Q: The target is bacterial ribosomal RNA large subunit methyltransferase H: MIKIICLGKIKEKYLVDLMDDYRKRISKYHKIEIIELKDEENLESEASNILKYIDLRDYVIACAIEGESLDSPSLAKRIDEIFIQSGTISFIIGSSQGLSQKIKTRANMLLSFSKLTMPHGLFRGVLLEQIYRSFKINNNENYHK

The starting antibody Fv is: VH: EVQLVQSGAEVKKPGESLKISCKGSGYTFTDWIIHWVRQAPGQRLEWMGSINAIIGVPAYNQKFKDRFVFSLDTSVSTAYLQISSLKAEDTAVYYCARQDQSYFDYWGQGTTVTVSS VL: DIQMTQSPSSVSASVGDRVTITCSASQGGSNFFNWYQQKPGKAPKLLIYHGSRLQSGVPSRFSGSGSGTDFTLTISSLQPEDFATYYCQYAPPGLSTFGGGTKLEIK

In silico complex, binder last:
Amino acid sequence: MIKIICLGKIKEKYLVDLMDDYRKRISKYHKIEIIELKDEENLESEASNILKYIDLRDYVIACAIEGESLDSPSLAKRIDEIFIQSGTISFIIGSSQGLSQKIKTRANMLLSFSKLTMPHGLFRGVLLEQIYRSFKINNNENYHK
Amino acid sequence: EVQLVQSGAEVKKPGESLKISCKGSGYTFTDWIIHWVRQAPGQRLEWMGSINAIIGVPAYNQKFKDRFVFSLDTSVSTAYLQISSLKAEDTAVYYCARQDQSYFDYWGQGTTVTVSS
Amino acid sequence: DIQMTQSPSSVSASVGDRVTITCSASQGGSNFFNWYQQKPGKAPKLLIYHGSRLQSGVPSRFSGSGSGTDFTLTISSLQPEDFATYYCQYAPPGLSTFGGGTKLEIK
């Protein structure tokens, strides 16, 4: 199982369509669920809501600028290794305010895609594309790297 | 100054009980997870389990499900390990440790427990 | 149940030597491996986490590497203060297991 836990709704149709396309592509390799939670005014309320969707045995990857930077082959290898031990990976995307320490503490790793700030809908698309790319790499399929 | 300060050494007889404290300071206690690790004389470190101070839920190594209880008092930023029906094999140093991302970044000084008749 | 094998159980070395300690788990994953140093009468101290990442304040002569189920801790130039016992840890979600330890003696 892959869970994508994120805050807020995407309004732009092209981003909704993009994410749905990659979600469908990923689903051919692994069960995936996107969990959209309500934005809150403070990090404590957001943390409480996020934690309700995380099981003890979930491997939690929190997306944070201070996290590990991985290239696509390294991310693919990491995902493959995690699934040896864990049945579920939960990716957490914070709000514009970031993530509370409670979430970072629960996380098994922090993952950074870039020091750049980007819109949440675009970031969700990048994350889904990289997850899909990881499955293509791990199955030696259509990878052009 | 993150610190975990544990209660002092204990000498007990078989069948008695004890409660070890681990007080955290220099950080927000309810944002973190505390683990318990024991080390018998001359032996390896042995993971006993954890208590999640964020949600108040313990998780135990299967070996330590029966006589060992983890608890919290968040009002004084303290985790507790209670051991009942003490056995000679419980003689060890007991450590608390704070988890960050699956590793233990800060450790208490240890509490030496001696169980002898 | 995860089985850990850490070797050697002890090593004697001179100041300036390169020392390598290995750890194998029955199940793999580089991001699950951590290394600790323990001096006599003291609590363990984190050196390396997630297989190869150096903890803040730890000298750069310490490094971790490995893949699959086999991981190593390397001290590139042994110093007198490195006399200690070293433990690897394998820590997937909800579980933790320590290796048997390696006692490093300075000769």

A: Structures and binding changes alike are computed predictions, not measurements.

Q: Numbering runs sequentially along each chain, with H: for heavy, L: for light and no prefix for the target. In round 1, does the variant with L:H50N and L:P92G lose affinity?

A: Yes, the predicted loss is large. L:H50 hydrogen-bonds to the N108 backbone and rests against M109, while L:P92 lies against Q85. Asparagine lacks the ring and glycine may loosen CDR-L3, but the variant cannot be placed reliably, so neither explanation is established.

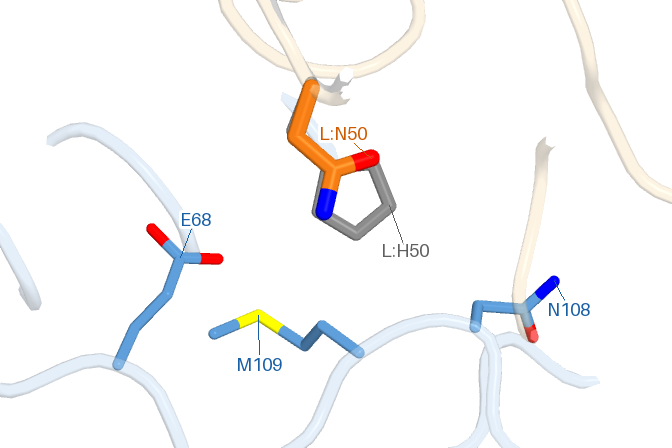
L:H50N is overlaid on the earlier pose near E68, N108 and M109, with the old side chain gray, the new one orange and target residues blue. Dashes in these pictures mark polar contacts in a single prediction; the discussion ignores those that don't recur across predictions.

Q: Round 2 tries H:I33V with L:Y90R. Is it worth synthesizing for tighter binding?

A: No, it is predicted to bind far worse than the start. H:I33 touches T105, and L:Y90 both contacts and hydrogen-bonds to Q85. No dependable binding mode emerges. Shortening the isoleucine, or replacing an aromatic ring with a flexible cation, could spoil the fit.

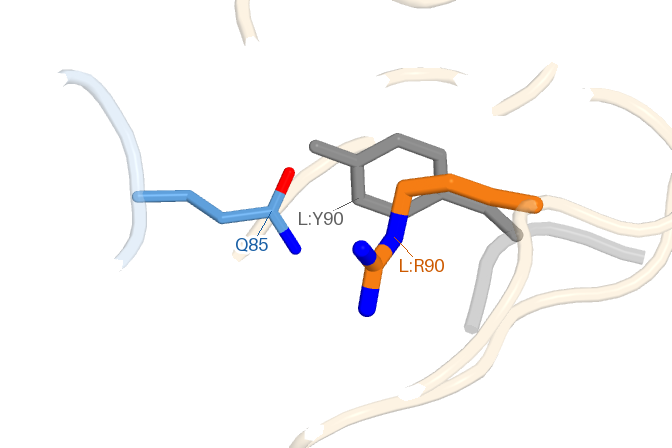
L:Y90R is shown with target Q85.

Q: How would you tag round 3, L:G29L with L:R53M: better, worse or tie?

A: Worse, by prediction. L:G29 only grazes E81, whereas L:R53 forms a salt bridge with E68. Neutral methionine cannot keep that charge pairing, a plausible cost, though the new contacts are uncertain and the leucine may contribute.

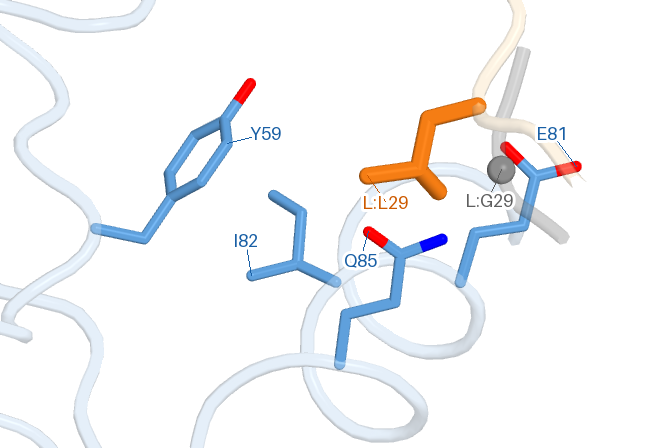
L:G29L appears with target Y59, E81, I82 and Q85.

Q: Do H:T30I and H:S102D cost affinity in round 4?

A: Yes, modelled affinity falls sharply. H:T30 brushes K102, and H:S102 in CDR-H3 hydrogen-bonds to N108. Aspartate may be costly to bury where a small neutral hydroxyl sits, but without a trustworthy structure that is only an inference.

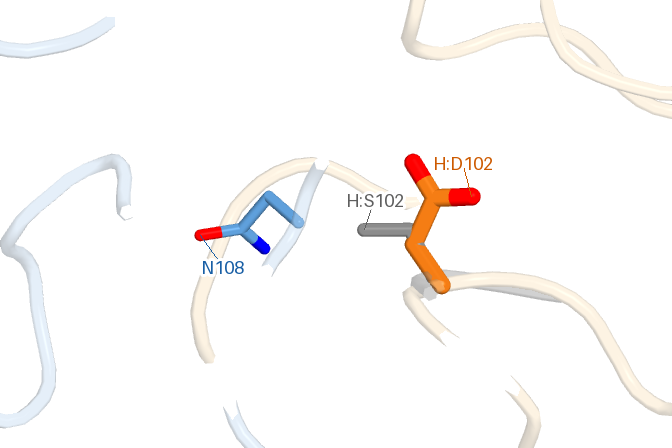
H:S102D is drawn beside target N108.

Q: Is round 5, H:W32V with L:Y90S, worth making?

A: No, expect much weaker binding. H:W32 covers target Q101 and T105, and L:Y90 engages Q85. Both substitutions trade a broad ring for a small side chain, which probably removes contact surface, although the variant's placement is unresolved.

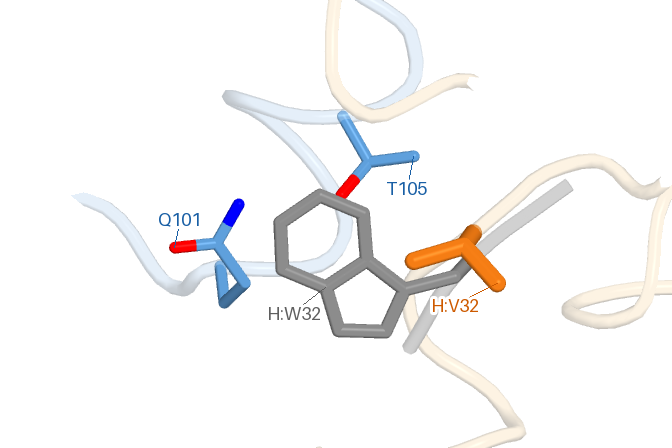
H:W32V is superimposed on the earlier pose by target Q101 and T105.

Q: Round 6 is H:S102R alone. Better, worse or tie?

A: Far worse in the prediction, so the start remains the best design so far. Serine hydrogen-bonds to N108, while the arginine variant finds no convincing fit. This single substitution suggests that the site accommodates a long, charged side chain poorly.

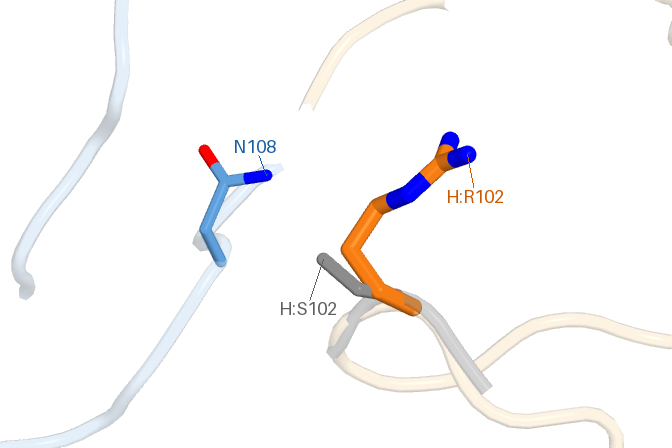
H:S102R is shown next to target N108.

Q: Does L:F32M lose affinity in round 7?

A: No, it gains predicted affinity and becomes the best design so far. In CDR-L1, phenylalanine and methionine both nestle against Y59, I82 and Q85, so the contacts alone do not explain the gain. Flexible methionine may follow this partly hydrophobic surface more closely than a rigid ring.

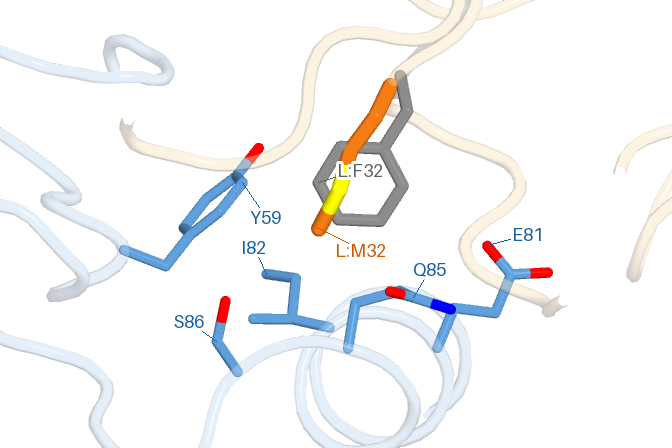
L:F32M appears among target Y59, E81, I82, Q85 and S86.

Q: With L:M32 carried forward, is round 8, H:D31P with H:I54M, worth synthesizing?

A: No, computed binding is far worse. H:D31, though near the like-charged E44, makes a salt bridge with K102, touches target Q101 and hydrogen-bonds through its backbone to T105. H:I54 leans on K102 and T105. The new arrangement is uncertain, but proline removes the charge and constrains the backbone, which could disturb CDR-H1 against this helix.

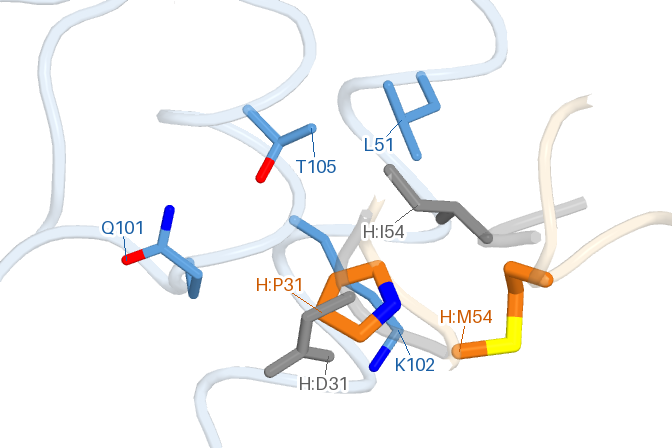
H:D31P and H:I54M are overlaid on the earlier pose with target L51, Q101, K102 and T105.

Q: What tag fits round 9, L:N31F with the reversal L:M32F?

A: Worse, as modelled. L:N31 hydrogen-bonds to Y59 and touches R78. Phenylalanine there spreads over Y59, R78, E81 and I82 but cannot make that bond. The restored L:F32 meets Y59 and Q85 without methionine's I82 contact, and L:S30 loses its hydrogen bond to E81. The lost bonds may matter, but so may simply undoing the previous gain.

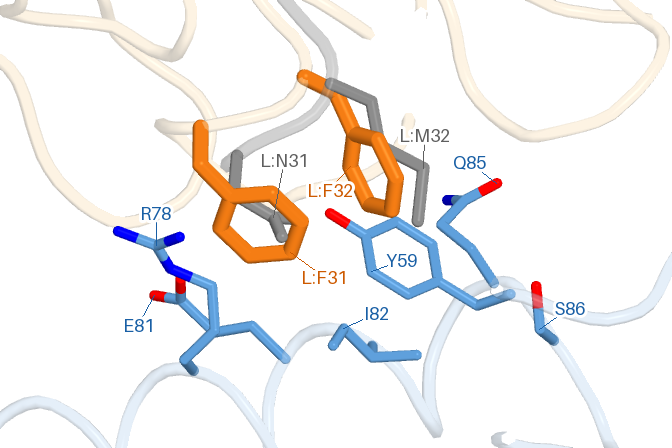
L:N31F and L:M32F are shown with target Y59, R78, E81, I82, Q85 and S86.

Q: In round 10, do H:Q101N and L:P93G weaken binding?

A: Yes, greatly, according to the prediction. H:Q101 contacts L110 and hydrogen-bonds to its backbone, while L:P93 sits against R57, D58 and Y59. Asparagine may fall short of that bond, and glycine gives up proline's surface and rigidity. There is no reliable complex to distinguish these possibilities.

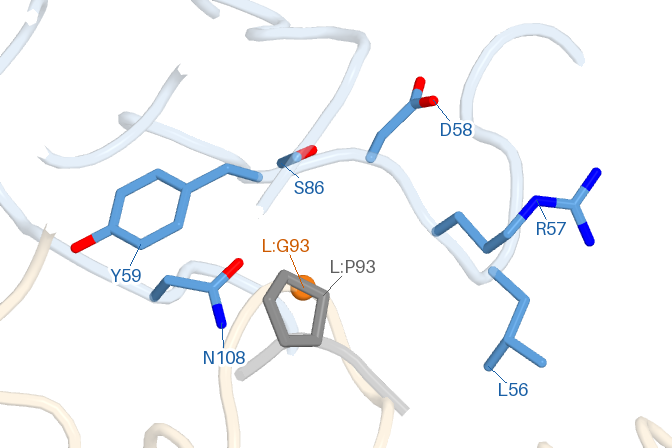
L:P93G is drawn with target L56, R57, D58, Y59, S86 and N108.

Q: Would H:Q99G, in round 11, be worth making?

A: No, it is expected to bind worse. The glutamine only skims T105, yet with glycine, which holds no steady contact, the antibody shifts. H:N52 gains a hydrogen bond to the T105 backbone, H:I54 meets R106 and H:I55 meets L56. Meanwhile H:D31 leaves target Q101, and H:Q101 loses its hold on L110. H:Q99 may therefore help shape CDR-H3.

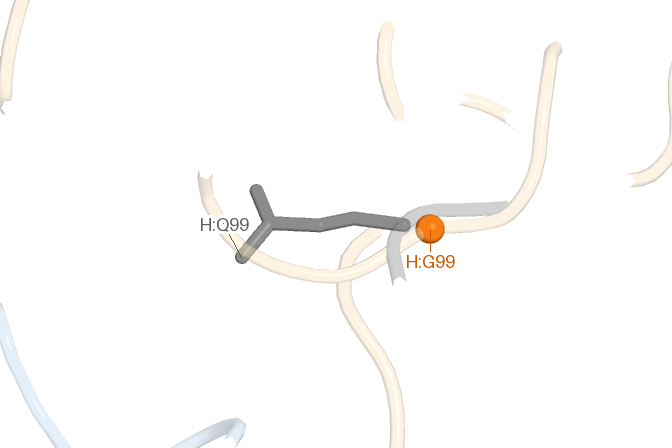
H:Q99G is shown with the old binder laid onto the new pose and no target residue near enough to draw.

Q: Better, worse or tie for round 12, H:W32Q with L:N31I?

A: Predicted to be far worse, with no credible docking arrangement. Glutamine lacks the flat ring that lies on target Q101 and T105, and isoleucine cannot reproduce asparagine's hydrogen bond to Y59. Either loss, or both, could be responsible.

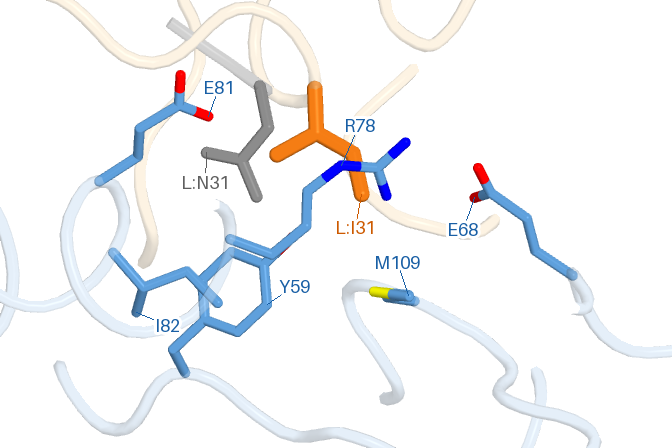
L:N31I appears with target Y59, E68, R78, E81, I82 and M109.

Q: Does round 13, L:Q27L with L:G29Y, lose affinity?

A: No, predicted affinity is about the same, and the pair is not kept. Leucine, like the glutamine before it, hardly reaches Q85. Tyrosine turns a glancing contact with E81 into a fuller one, so added contact does not necessarily bring a gain.

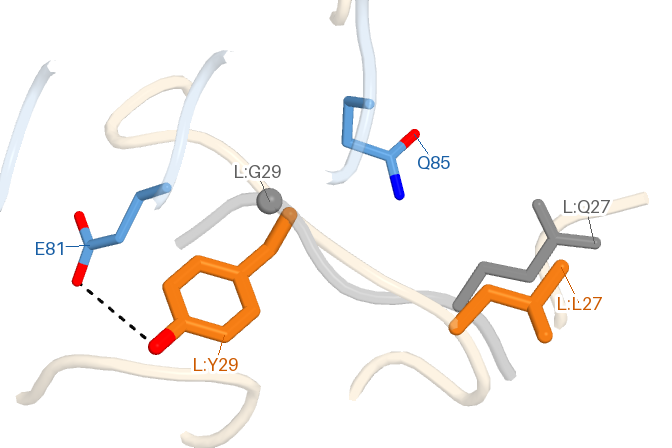
L:G29Y and L:Q27L are shown with target E81 and Q85.

Q: Is H:S102K, in round 14, a candidate for synthesis?

A: No, modelled binding is weaker. Lysine lies against N108 without serine's hydrogen bond, and the bonds from L:S30 to E81 and L:N31 to Y59 also disappear. Together with the arginine result, this points to a preference for something small and neutral.

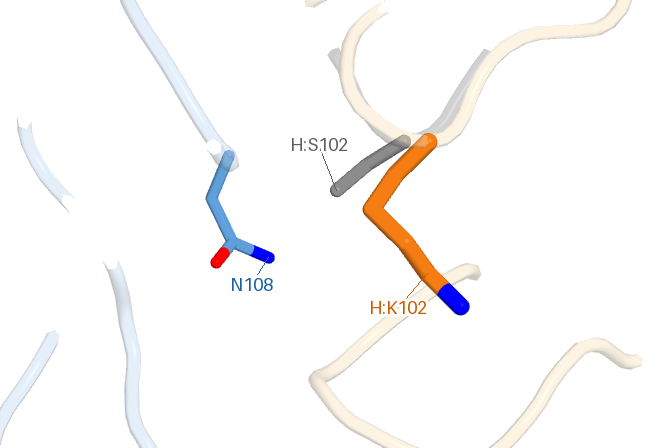
H:S102K is pictured beside target N108.

Q: Which tag goes on round 15, H:I55A?

A: A predicted tie, so isoleucine stays. It makes only faint contact with L51, and alanine has no lasting partner. Neighboring H:I54 loses its T105 contact without evident cost, suggesting some tolerance in this part of CDR-H2.

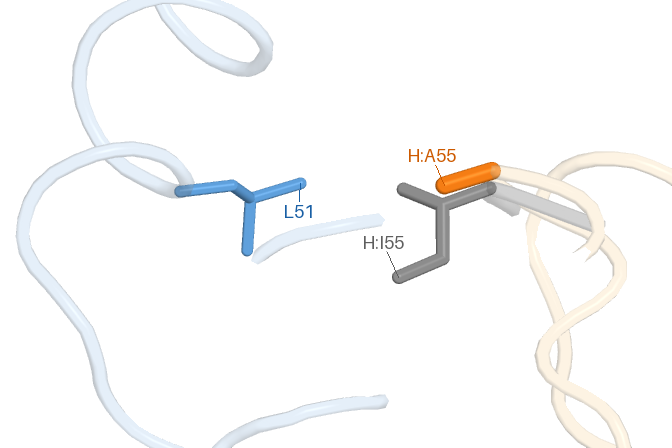
H:I55A is shown with target L51.

Q: Round 16 combines H:W32Y and H:Q101T. Is affinity lost?

A: No, computed affinity rises, and both join L:M32 in the best design so far. Tyrosine keeps tryptophan's contact with target Q101 but not T105. Threonine hydrogen-bonds to the backbone of K104 instead of L110 and fits along A107, N108, M109 and L110.

Elsewhere, hydrogen bonds form from H:D100 to target Q101, L:R53 to the E66 backbone, and the L:G68 backbone to E81. Those from L:S30 to E81 and L:H50 to N108 go, as does the contact of L:M32 with Q85. The smaller side chains may let the loops settle differently, but neither can take sole credit.

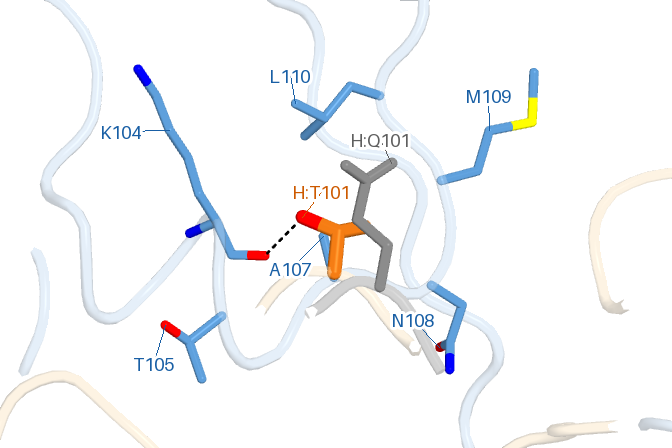
H:Q101T appears with target K104, T105, A107, N108, M109 and L110.

Q: Is round 17, H:D100I with L:F33I, worth synthesizing?

A: No, it is predicted to bind worse. H:I100 merely brushes target Q101 and T105, lacking aspartate's hydrogen bond to Q101. H:T101 trades its K104 bond for a backbone bond with T105 and leaves M109, while H:S102 loses its bond to N108. Renewed contacts of L:S30 with E81 and L:R53 with E68 apparently do not compensate. Neither L:F33 nor L:I33 steadily touches the target, so any effect there is probably indirect.

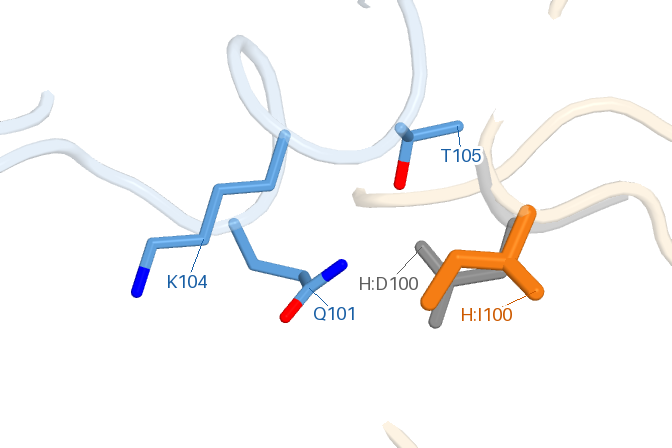
H:D100I is drawn with target Q101, K104 and T105.

Q: Which design is best overall?

A: The one carrying L:F32M, H:W32Y and H:Q101T, which has a confidently modelled interface and is predicted to bind far better than the start: VH: EVQLVQSGAEVKKPGESLKISCKGSGYTFTDYIIHWVRQAPGQRLEWMGSINAIIGVPAYNQKFKDRFVFSLDTSVSTAYLQISSLKAEDTAVYYCARQDTSYFDYWGQGTTVTVSS VL: DIQMTQSPSSVSASVGDRVTITCSASQGGSNMFNWYQQKPGKAPKLLIYHGSRLQSGVPSRFSGSGSGTDFTLTISSLQPEDFATYYCQYAPPGLSTFGGGTKLEIK

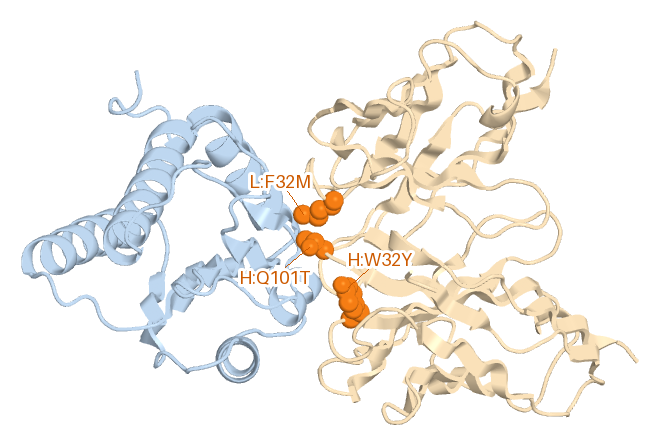
The whole final complex shows the target in pale blue, the binder in pale orange and side chains that differ from the start as orange spheres.

Q: What does this target want from a binder?

A: Along the target helix from Q101 to T105, the predictions favor an acidic H:D31 paired with K102, an aromatic H:Y32, and hydrophobic H:I33 and H:I54. In CDR-H3 they favor hydrogen bonders: H:Q99 and H:T101 to the target backbone, H:D100 to target Q101, and a small H:S102 to N108.

Around Y59, they favor polar L:N31, flexible hydrophobic L:M32 and rigid L:P93, with L:R53 and the L:G68 backbone bonding to E66 and E81 respectively. L:Q27, L:G29 and H:I55 appear to tolerate some substitutions without benefit.

The clearest things to avoid are long cations replacing H:S102 and glycine replacing H:Q99. The predictions also lean against glycine for the CDR-L3 prolines, hydrophobic replacements for L:N31, and removing the rings of H:Y32 or L:Y90, though that evidence comes only from paired substitutions.